User: The target is a DUF6922 domain-containing protein from the Microgenomates group.

Target sequence: MSNHPPKRLQATLWSNQVDNLDLNKDKNYIIHQILSIGSLEDWKWLFKIYPLNVLKTTFIKEPAKIYQPERFSLARILLGLKNHEFTKEYYVVNTPRIIRSKSA

Starting antibody Fv, numbered sequentially along each chain: VH: EVQLVESGGGLVKPGGSLRLSCAASGFTFSDYGMHWVRQTPEKRLEWVATINADGGNTYFPDSVKGRFTISRDNAKNSLYLQMNSLRAEDTAVYYCARDSDYDDDIYYHPMDVWGQGTTVTVSS VL: DIVMTQTPLSLSVTPGQPASISCKSSQRLVDSDGYSALNWYLQKPGQSPQLLIYYAKLRYSGVPDRFSGSGSGTDFTLKISRVEAEDVGVYYCMQNLRLPFTFGGGTKVEIK

Modelled complex:
Amino acid sequence: MSNHPPKRLQATLWSNQVDNLDLNKDKNYIIHQILSIGSLEDWKWLFKIYPLNVLKTTFIKEPAKIYQPERFSLARILLGLKNHEFTKEYYVVNTPRIIRSKSA
Amino acid sequence: EVQLVESGGGLVKPGGSLRLSCAASGFTFSDYGMHWVRQTPEKRLEWVATINADGGNTYFPDSVKGRFTISRDNAKNSLYLQMNSLRAEDTAVYYCARDSDYDDDIYYHPMDVWGQGTTVTVSS
Amino acid sequence: DIVMTQTPLSLSVTPGQPASISCKSSQRLVDSDGYSALNWYLQKPGQSPQLLIYYAKLRYSGVPDRFSGSGSGTDFTLKISRVEAEDVGVYYCMQNLRLPFTFGGGTKVEIK
């Protein structure tokens, strides 16, 4: 019971029943789901439950490709990581399809 | 490497004053709330002071309120504890400790990194 | 003030055997979301305290899974499934639900 996200997060944590999520085991899913689509209130809960260095380490070391560009930028700001170098392609979805990449 | 290093401890007479410093390195100091916790000769741990990340809010237990002041200089990655009107019961090892709170409610978060401590002895 | 009471005061354990430490609070430590604001620290000989468990059950980064926290409300337990030599030291519980933050008196764990 007390090792699960609260029921009010069910819409944000939509791919799993919150009562089946474990705050230890499912940390990566919970952090990225809330950072990418959560409300400000959802973010307040997230920062309450996980120490900042746990959030930063998970975000940096365990990327998830589920972010819209603006949510990725906002997550970096709120985590204090705006000066950290990132490979955007590991996080951001819906990058416009580029048939011939200009980086080639 | 994340490090906290306390300094400024020493021997002081009752009624005296002392200023402790804590130098932080290896992390973005301005992101974190900070605490002072002391350990008495009997090995009991006592919370002494808390300051939020930007320094706007401070908190103390009644035993030190009005005598101790906590402050920080985020440009110098430094935390301070000013201790006035010292008493024998203030004799302890003083630790600084990091909280992961941004500027919200500092309680609810653990103290996740502790310094090595500096010893304060209040004796006539 | 919330009083934190630890038992036993000391514990002597054969290596490889389990250990269990109790912490009881004078008031419920449950926050508005139903989580208990109870933390466990280990102070190894000659060292400062280090965080093991927070919110009663969450392991801090780098803490081995042989450490587990349980309980809610006022009764909490730290368990070490197989004690190792490096686990020697004094264990403290701490509540941070309400000011002033308060610690238990400590439980010394030794190897027999």

Reply: All structures and effects here come from comparing computed models of the complex, and none is measured.

User: What does heavy-chain Y102->N do?

Reply: Predicted binding stays about the same, so the starting design is kept. The tyrosine lies against target F47 and L52 and hydrogen-bonds to the backbone of target L78 and G80, while asparagine finds no lasting partner. The contacts do not explain why this loss costs so little.

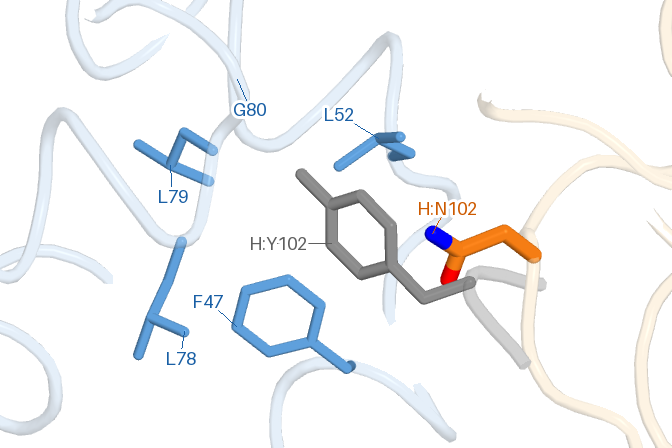
Heavy-chain Y102->N, with the old side chain gray, the new one orange, and target F47, L52, L78, L79 and G80 blue. Dashes in these pictures mark polar contacts in a single prediction; a bond that most other predictions lack is treated as absent in the text.

User: What about heavy-chain D31->W?

Reply: This substitution is predicted to strengthen binding, and the mutant becomes the best design so far. In CDR-H1, a salt bridge to target K56 gives way to a ring resting on target L52 and G80. Burying nonpolar surface probably outweighs both the charge pair and the backbone hydrogen bonds that heavy-chain H109 loses.

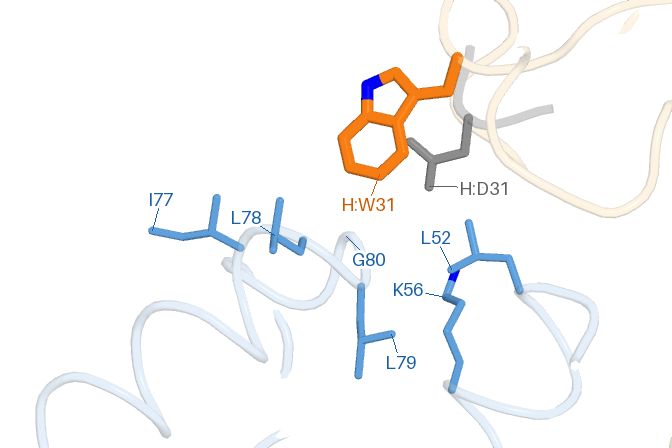
Heavy-chain D31->W beside target L52, K56 and G80.

User: And light-chain Y54->W?

Reply: The modelled interaction gets weaker, so tyrosine stays. This framework residue touches only target P51, whereas tryptophan also reaches target I49, Y50 and V54 and hydrogen-bonds to the I49 backbone. More contacts need not mean a better fit, and the larger ring may crowd the site.

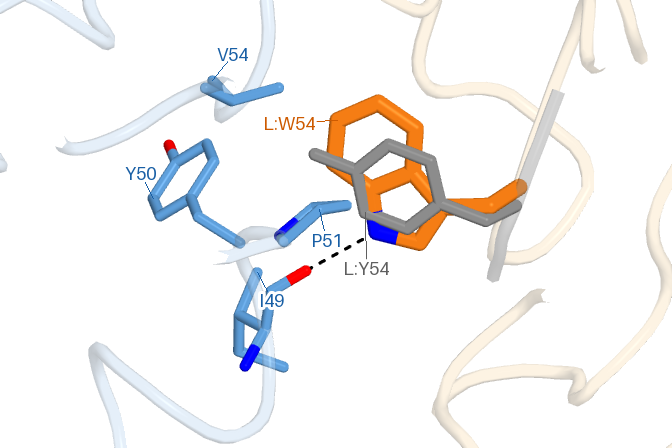
Light-chain Y54->W with target I49, Y50, P51 and V54.

User: How about heavy-chain N57->D and D101->N with light-chain Y54->I?

Reply: The modelled interaction gets stronger, and all three are carried forward. In CDR-H3, N101 keeps the aspartate's contacts with target F47 and L52 and adds hydrogen bonds to the backbone of target F47 and Y50. Unlike a carboxylate, its amide can donate to backbone carbonyls.

Light-chain I54 still meets target P51, and nearby light-chain L58 gains target N24, I49 and Y50. Heavy-chain position 57 has no stable contact either way. This mutant alone cannot apportion the credit.

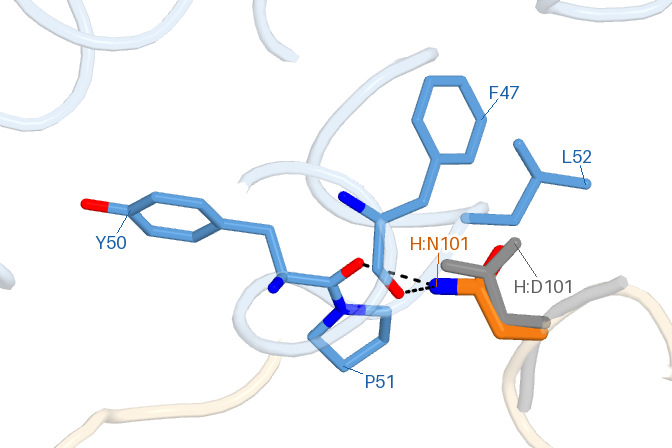
Heavy-chain D101->N among target F47, Y50, P51 and L52.

User: What happens with light-chain D33->E, Y35->F and K57->R?

Reply: Together they are predicted to weaken binding greatly and are dropped. Beforehand, light-chain D33 pairs with target K48, Y35 hydrogen-bonds to target W45 and the H4 backbone, and K57 meets target N3 and N24. The mutant cannot be placed reliably, so its contacts are unknown. Losing the tyrosine hydroxyl is one possible cause.

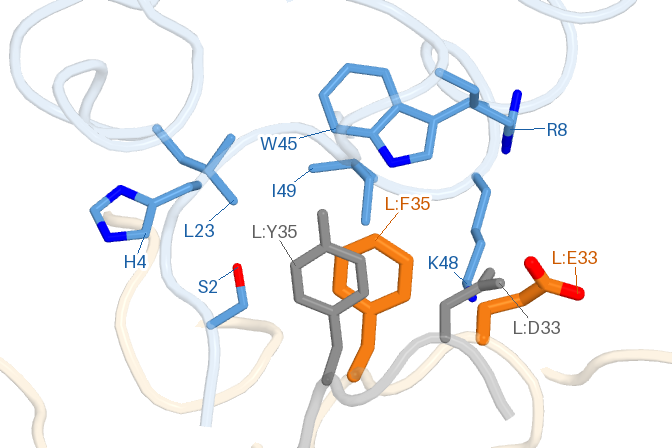
Light-chain Y35->F and D33->E, overlaid on the earlier pose near target H4, W45 and K48.

User: What does heavy-chain Y107->K change?

Reply: The modelled interaction is essentially unchanged, and tyrosine is retained. Its ring leans on target K48, while lysine makes no consistent contact, which suggests that this contact contributes little.

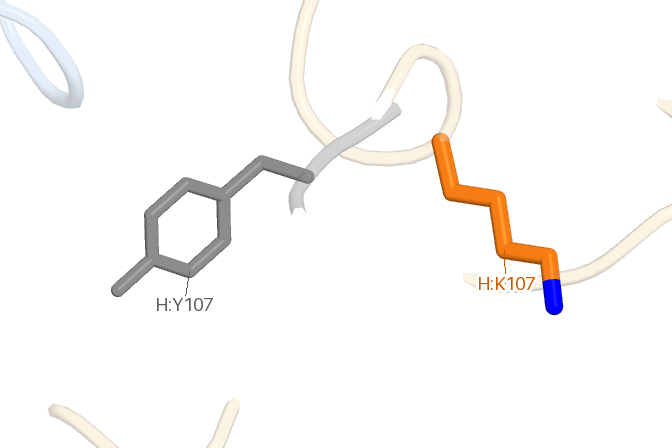
Heavy-chain Y107->K, with the old binder overlaid on the new pose and no target residue near enough to draw.

User: And heavy-chain S100->Y?

Reply: Binding is predicted to weaken, so serine stays. It sits against target P51, with a main-chain hydrogen bond to target L52. Tyrosine keeps P51 and reaches target K48 but loses that bond. Other CDR-H3 residues now touch target K44, suggesting that the bulky ring shifts the loop.

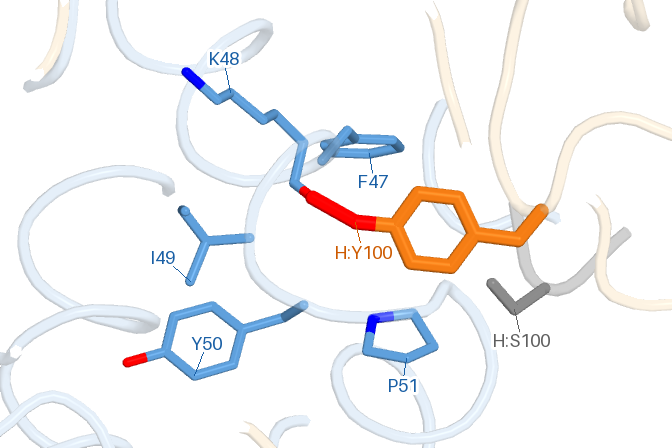
Heavy-chain S100->Y near target F47, K48 and P51.

User: How does heavy-chain H109->W fare?

Reply: The modelled interaction gets much weaker, and the mutant is set aside. Histidine only grazes target F47 and K48. Tryptophan presses against K48, but heavy-chain N101 loses its packing with target F47 and its bond to target Y50, and heavy-chain W31 leaves target G80. The large ring seems to displace more useful contacts.

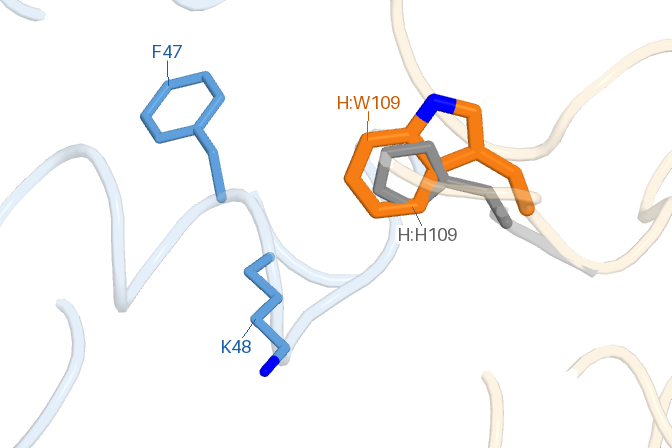
Heavy-chain H109->W beside target F47 and K48.

User: What about heavy-chain Y32->L, Y102->F and H109->N together?

Reply: Predicted binding hardly moves, and none is adopted. Heavy-chain L32 only brushes target L52, where tyrosine made fuller contact, and N109 gives up the histidine's faint contacts. Heavy-chain F102 still covers target F47 and L52 without bonding to the target L78 backbone, so the hydroxyl appears dispensable in this combination.

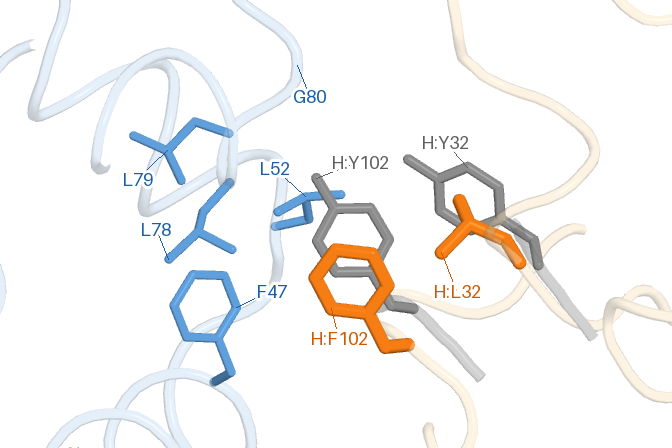
Heavy-chain Y102->F and Y32->L with target F47, L52 and L78.

User: What is the effect of light-chain L58->Y?

Reply: It is predicted to weaken binding sharply, so leucine remains. This CDR-L2 side chain nestles among target L23, N24, I49 and Y50. Tyrosine may be too large for that space, though the mutant yields no dependable arrangement to confirm it.

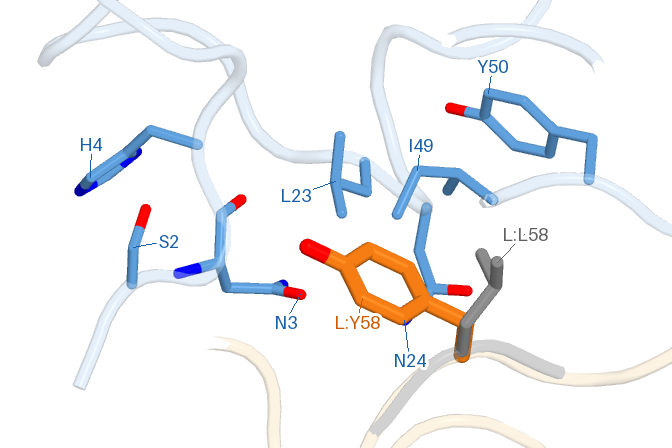
Light-chain L58->Y, overlaid on the earlier pose among target L23, N24, I49 and Y50.

User: And heavy-chain S100->G, Y102->D and Y107->W?

Reply: The modelled interaction becomes far weaker, and the set is discarded. All three positions disengage: 100 from target P51 and L52, 102 from target F47, L52 and L78, and 107 from target K48. Heavy-chain N101 also loses its hydrogen bonds to the target backbone. The loop probably rearranges, but no single substitution can be blamed.

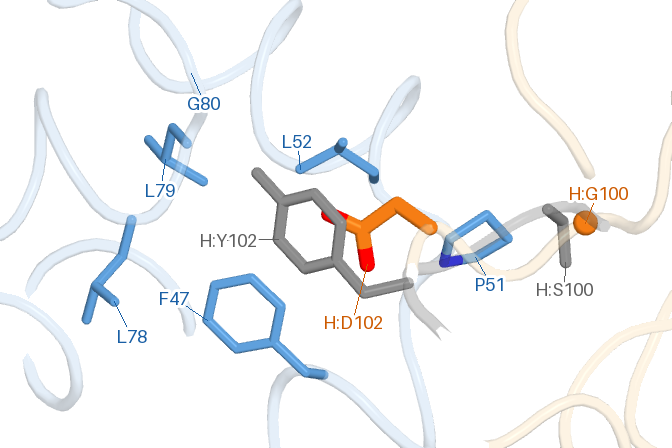
Heavy-chain Y102->D and S100->G near target F47, P51, L52 and L78.

User: How about light-chain K57->Y?

Reply: Binding is predicted to strengthen, making this the best design so far. Tyrosine preserves the lysine's contact with target N3 and its main-chain hydrogen bond to target N24. It also lies against target D22 and N24 and hydrogen-bonds to D22, while light-chain G34 gains a bond to target S2. A broad ring with a polar tip seems to suit this polar patch.

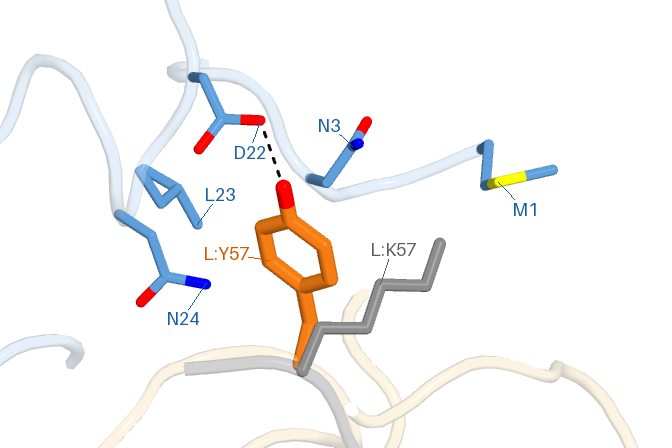
Light-chain K57->Y beside target N3, D22 and N24.

User: What comes of heavy-chain S100->T with light-chain D33->N and R59->K?

Reply: Predicted binding weakens greatly, and none is kept. The original residues engage target P51 and L52, K48, and N24, respectively, but the mutant has no trustworthy placement. Neutralizing a partner of target K48 or adding a branched side chain beside target P51 could each contribute.

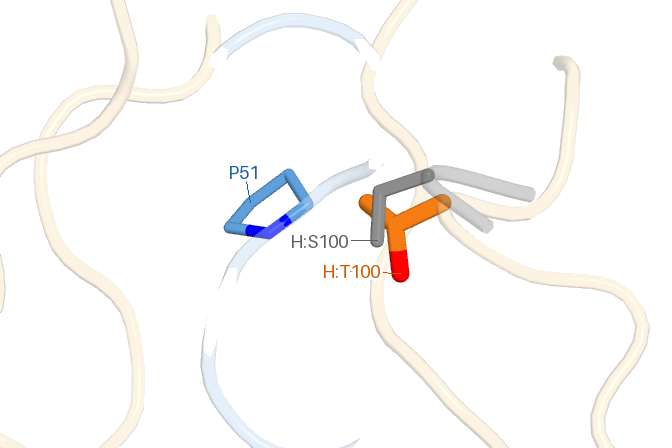
Heavy-chain S100->T, overlaid on the earlier pose next to target P51.

User: And heavy-chain S100->R and Y107->K with light-chain Y57->F?

Reply: The modelled interaction gets much weaker, so the best design so far stands. The mutant's position is too uncertain to assign contacts. Heavy-chain Y107->K alone makes little difference in an earlier design, so suspicion falls on the long arginine beside target P51 or the loss of the hydroxyl that can bond to target D22.

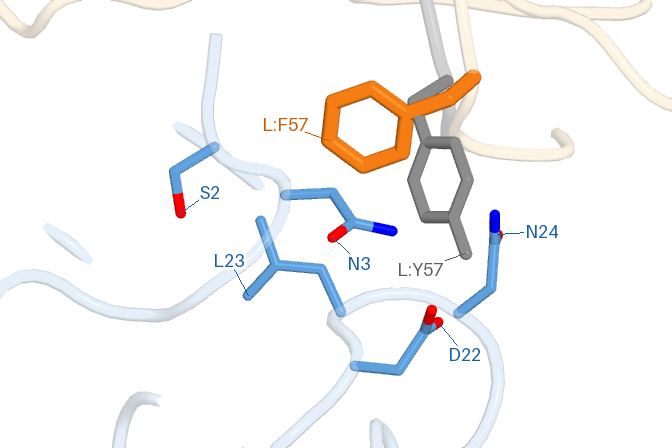
Light-chain Y57->F with target N3, D22 and N24.

User: What does heavy-chain Y102->D do alone?

Reply: It is predicted to weaken binding severely and is not adopted. Aspartate loses the ring's contacts with target F47, L52 and L78. Asparagine loses these too, at little cost in the starting design, so the missing ring is not the whole explanation. A negative charge beside this nonpolar patch may be the problem, or the ring may matter more in the present design.

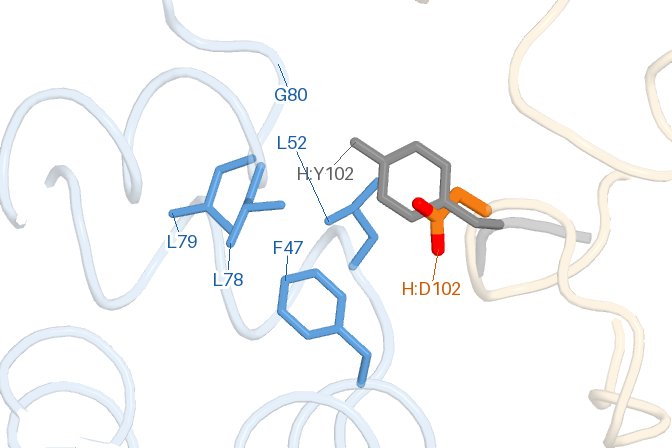
Heavy-chain Y102->D near target F47, L52 and L78.

User: How about light-chain Y57->G, L58->P and Y60->A?

Reply: This mutant has a far weaker modelled interaction and is dropped. Glycine retains only the main-chain bond to target N24, and proline keeps target L23 and Y50 but loses N24 and I49. Alanine just skims target V54, where tyrosine also covered P51 and N53. Stripping so much surface from CDR-L2 is a likely cause, perhaps along with altered backbone geometry.

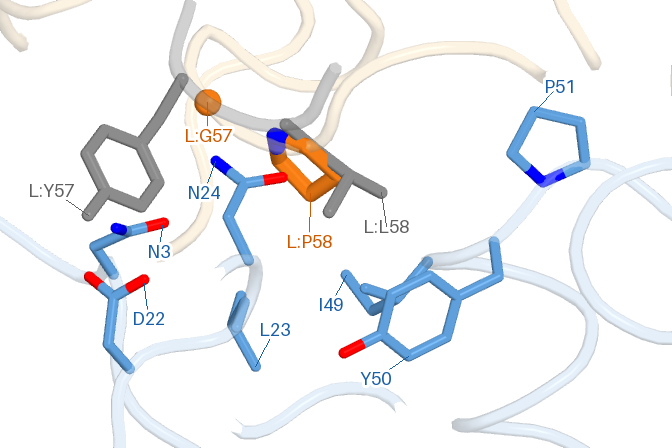
Light-chain L58->P and Y57->G with target D22, L23, N24, I49 and Y50.

User: What happens with heavy-chain N101->D?

Reply: Restoring the starting residue is predicted to weaken binding greatly, so asparagine stays. Aspartate loses the hydrogen bonds to the backbone of target F47 and Y50 and keeps only glancing contacts. This isolates one member of the earlier triple substitution and supports the inference that the site needs a hydrogen-bond donor.

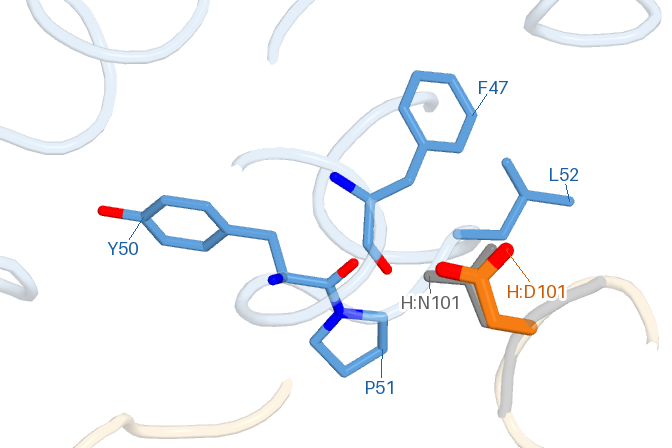
Heavy-chain N101->D among target F47, Y50, P51 and L52.

User: And light-chain S61->M?

Reply: The modelled interaction holds about level, and serine is kept. Methionine trades contact with target V54 for target N53 and T57. Light-chain Y60 gains a hydrogen bond to target N53 while light-chain G34 loses its bond to target S2, apparently an even exchange.

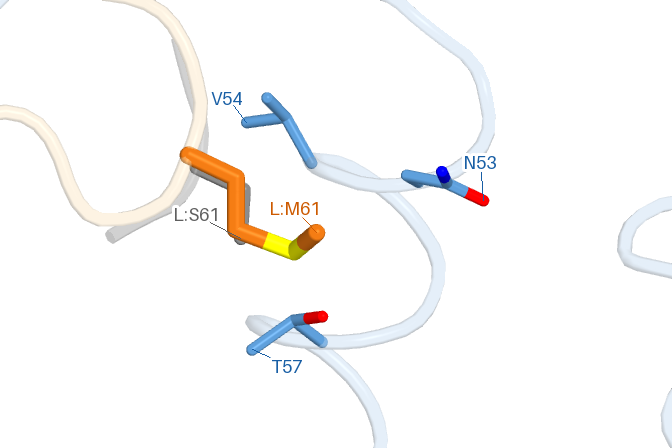
Light-chain S61->M beside target N53, V54 and T57.

User: Which design is best overall, and what does this target want from a binder?

Reply: The best carries heavy-chain D31->W, N57->D and D101->N with light-chain Y54->I and K57->Y. It is predicted to bind far more strongly than the starting design, and its interface is modelled with confidence.

Final sequence: VH: EVQLVESGGGLVKPGGSLRLSCAASGFTFSWYGMHWVRQTPEKRLEWVATINADGGDTYFPDSVKGRFTISRDNAKNSLYLQMNSLRAEDTAVYYCARDSNYDDDIYYHPMDVWGQGTTVTVSS VL: DIVMTQTPLSLSVTPGQPASISCKSSQRLVDSDGYSALNWYLQKPGQSPQLLIIYAYLRYSGVPDRFSGSGSGTDFTLKISRVEAEDVGVYYCMQNLRLPFTFGGGTKVEIK

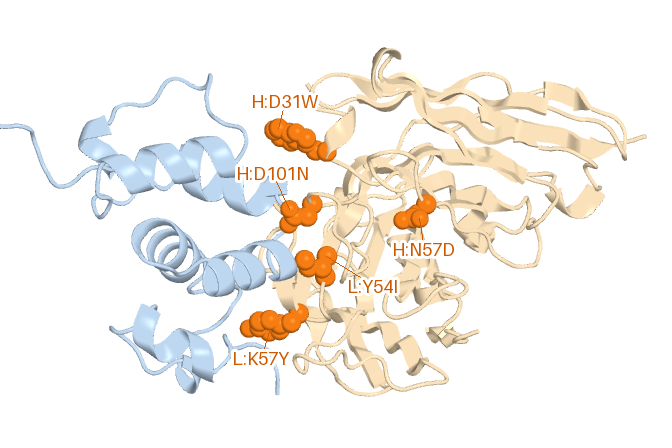
The whole final complex, with the target pale blue, the binder pale orange and side chains that differ from the start as orange spheres.

On the heavy chain, the predictions favor a CDR-H3 fitted closely to target F47 through L52: a small serine at 100, an amide at 101 to bond with the target backbone, and an uncharged residue at 102, where an aromatic ring covers target F47 and L52. They also prefer tryptophan to aspartate at heavy-chain 31, near target G80.

On the light chain, they favor tyrosine at 57 for target D22 and N24, and leucine at 58 between target L23 and Y50. Light-chain D31 and D33 pair with target K48, and light-chain Y35 and Y60 supply aromatic surface. These four seem worth preserving, although none is changed alone.

The predictions argue against aspartate at heavy-chain 101 or 102, against paring down CDR-L2, and against larger rings at heavy-chain 100 and 109 or light-chain 54 and 58, even where the added bulk makes new contacts.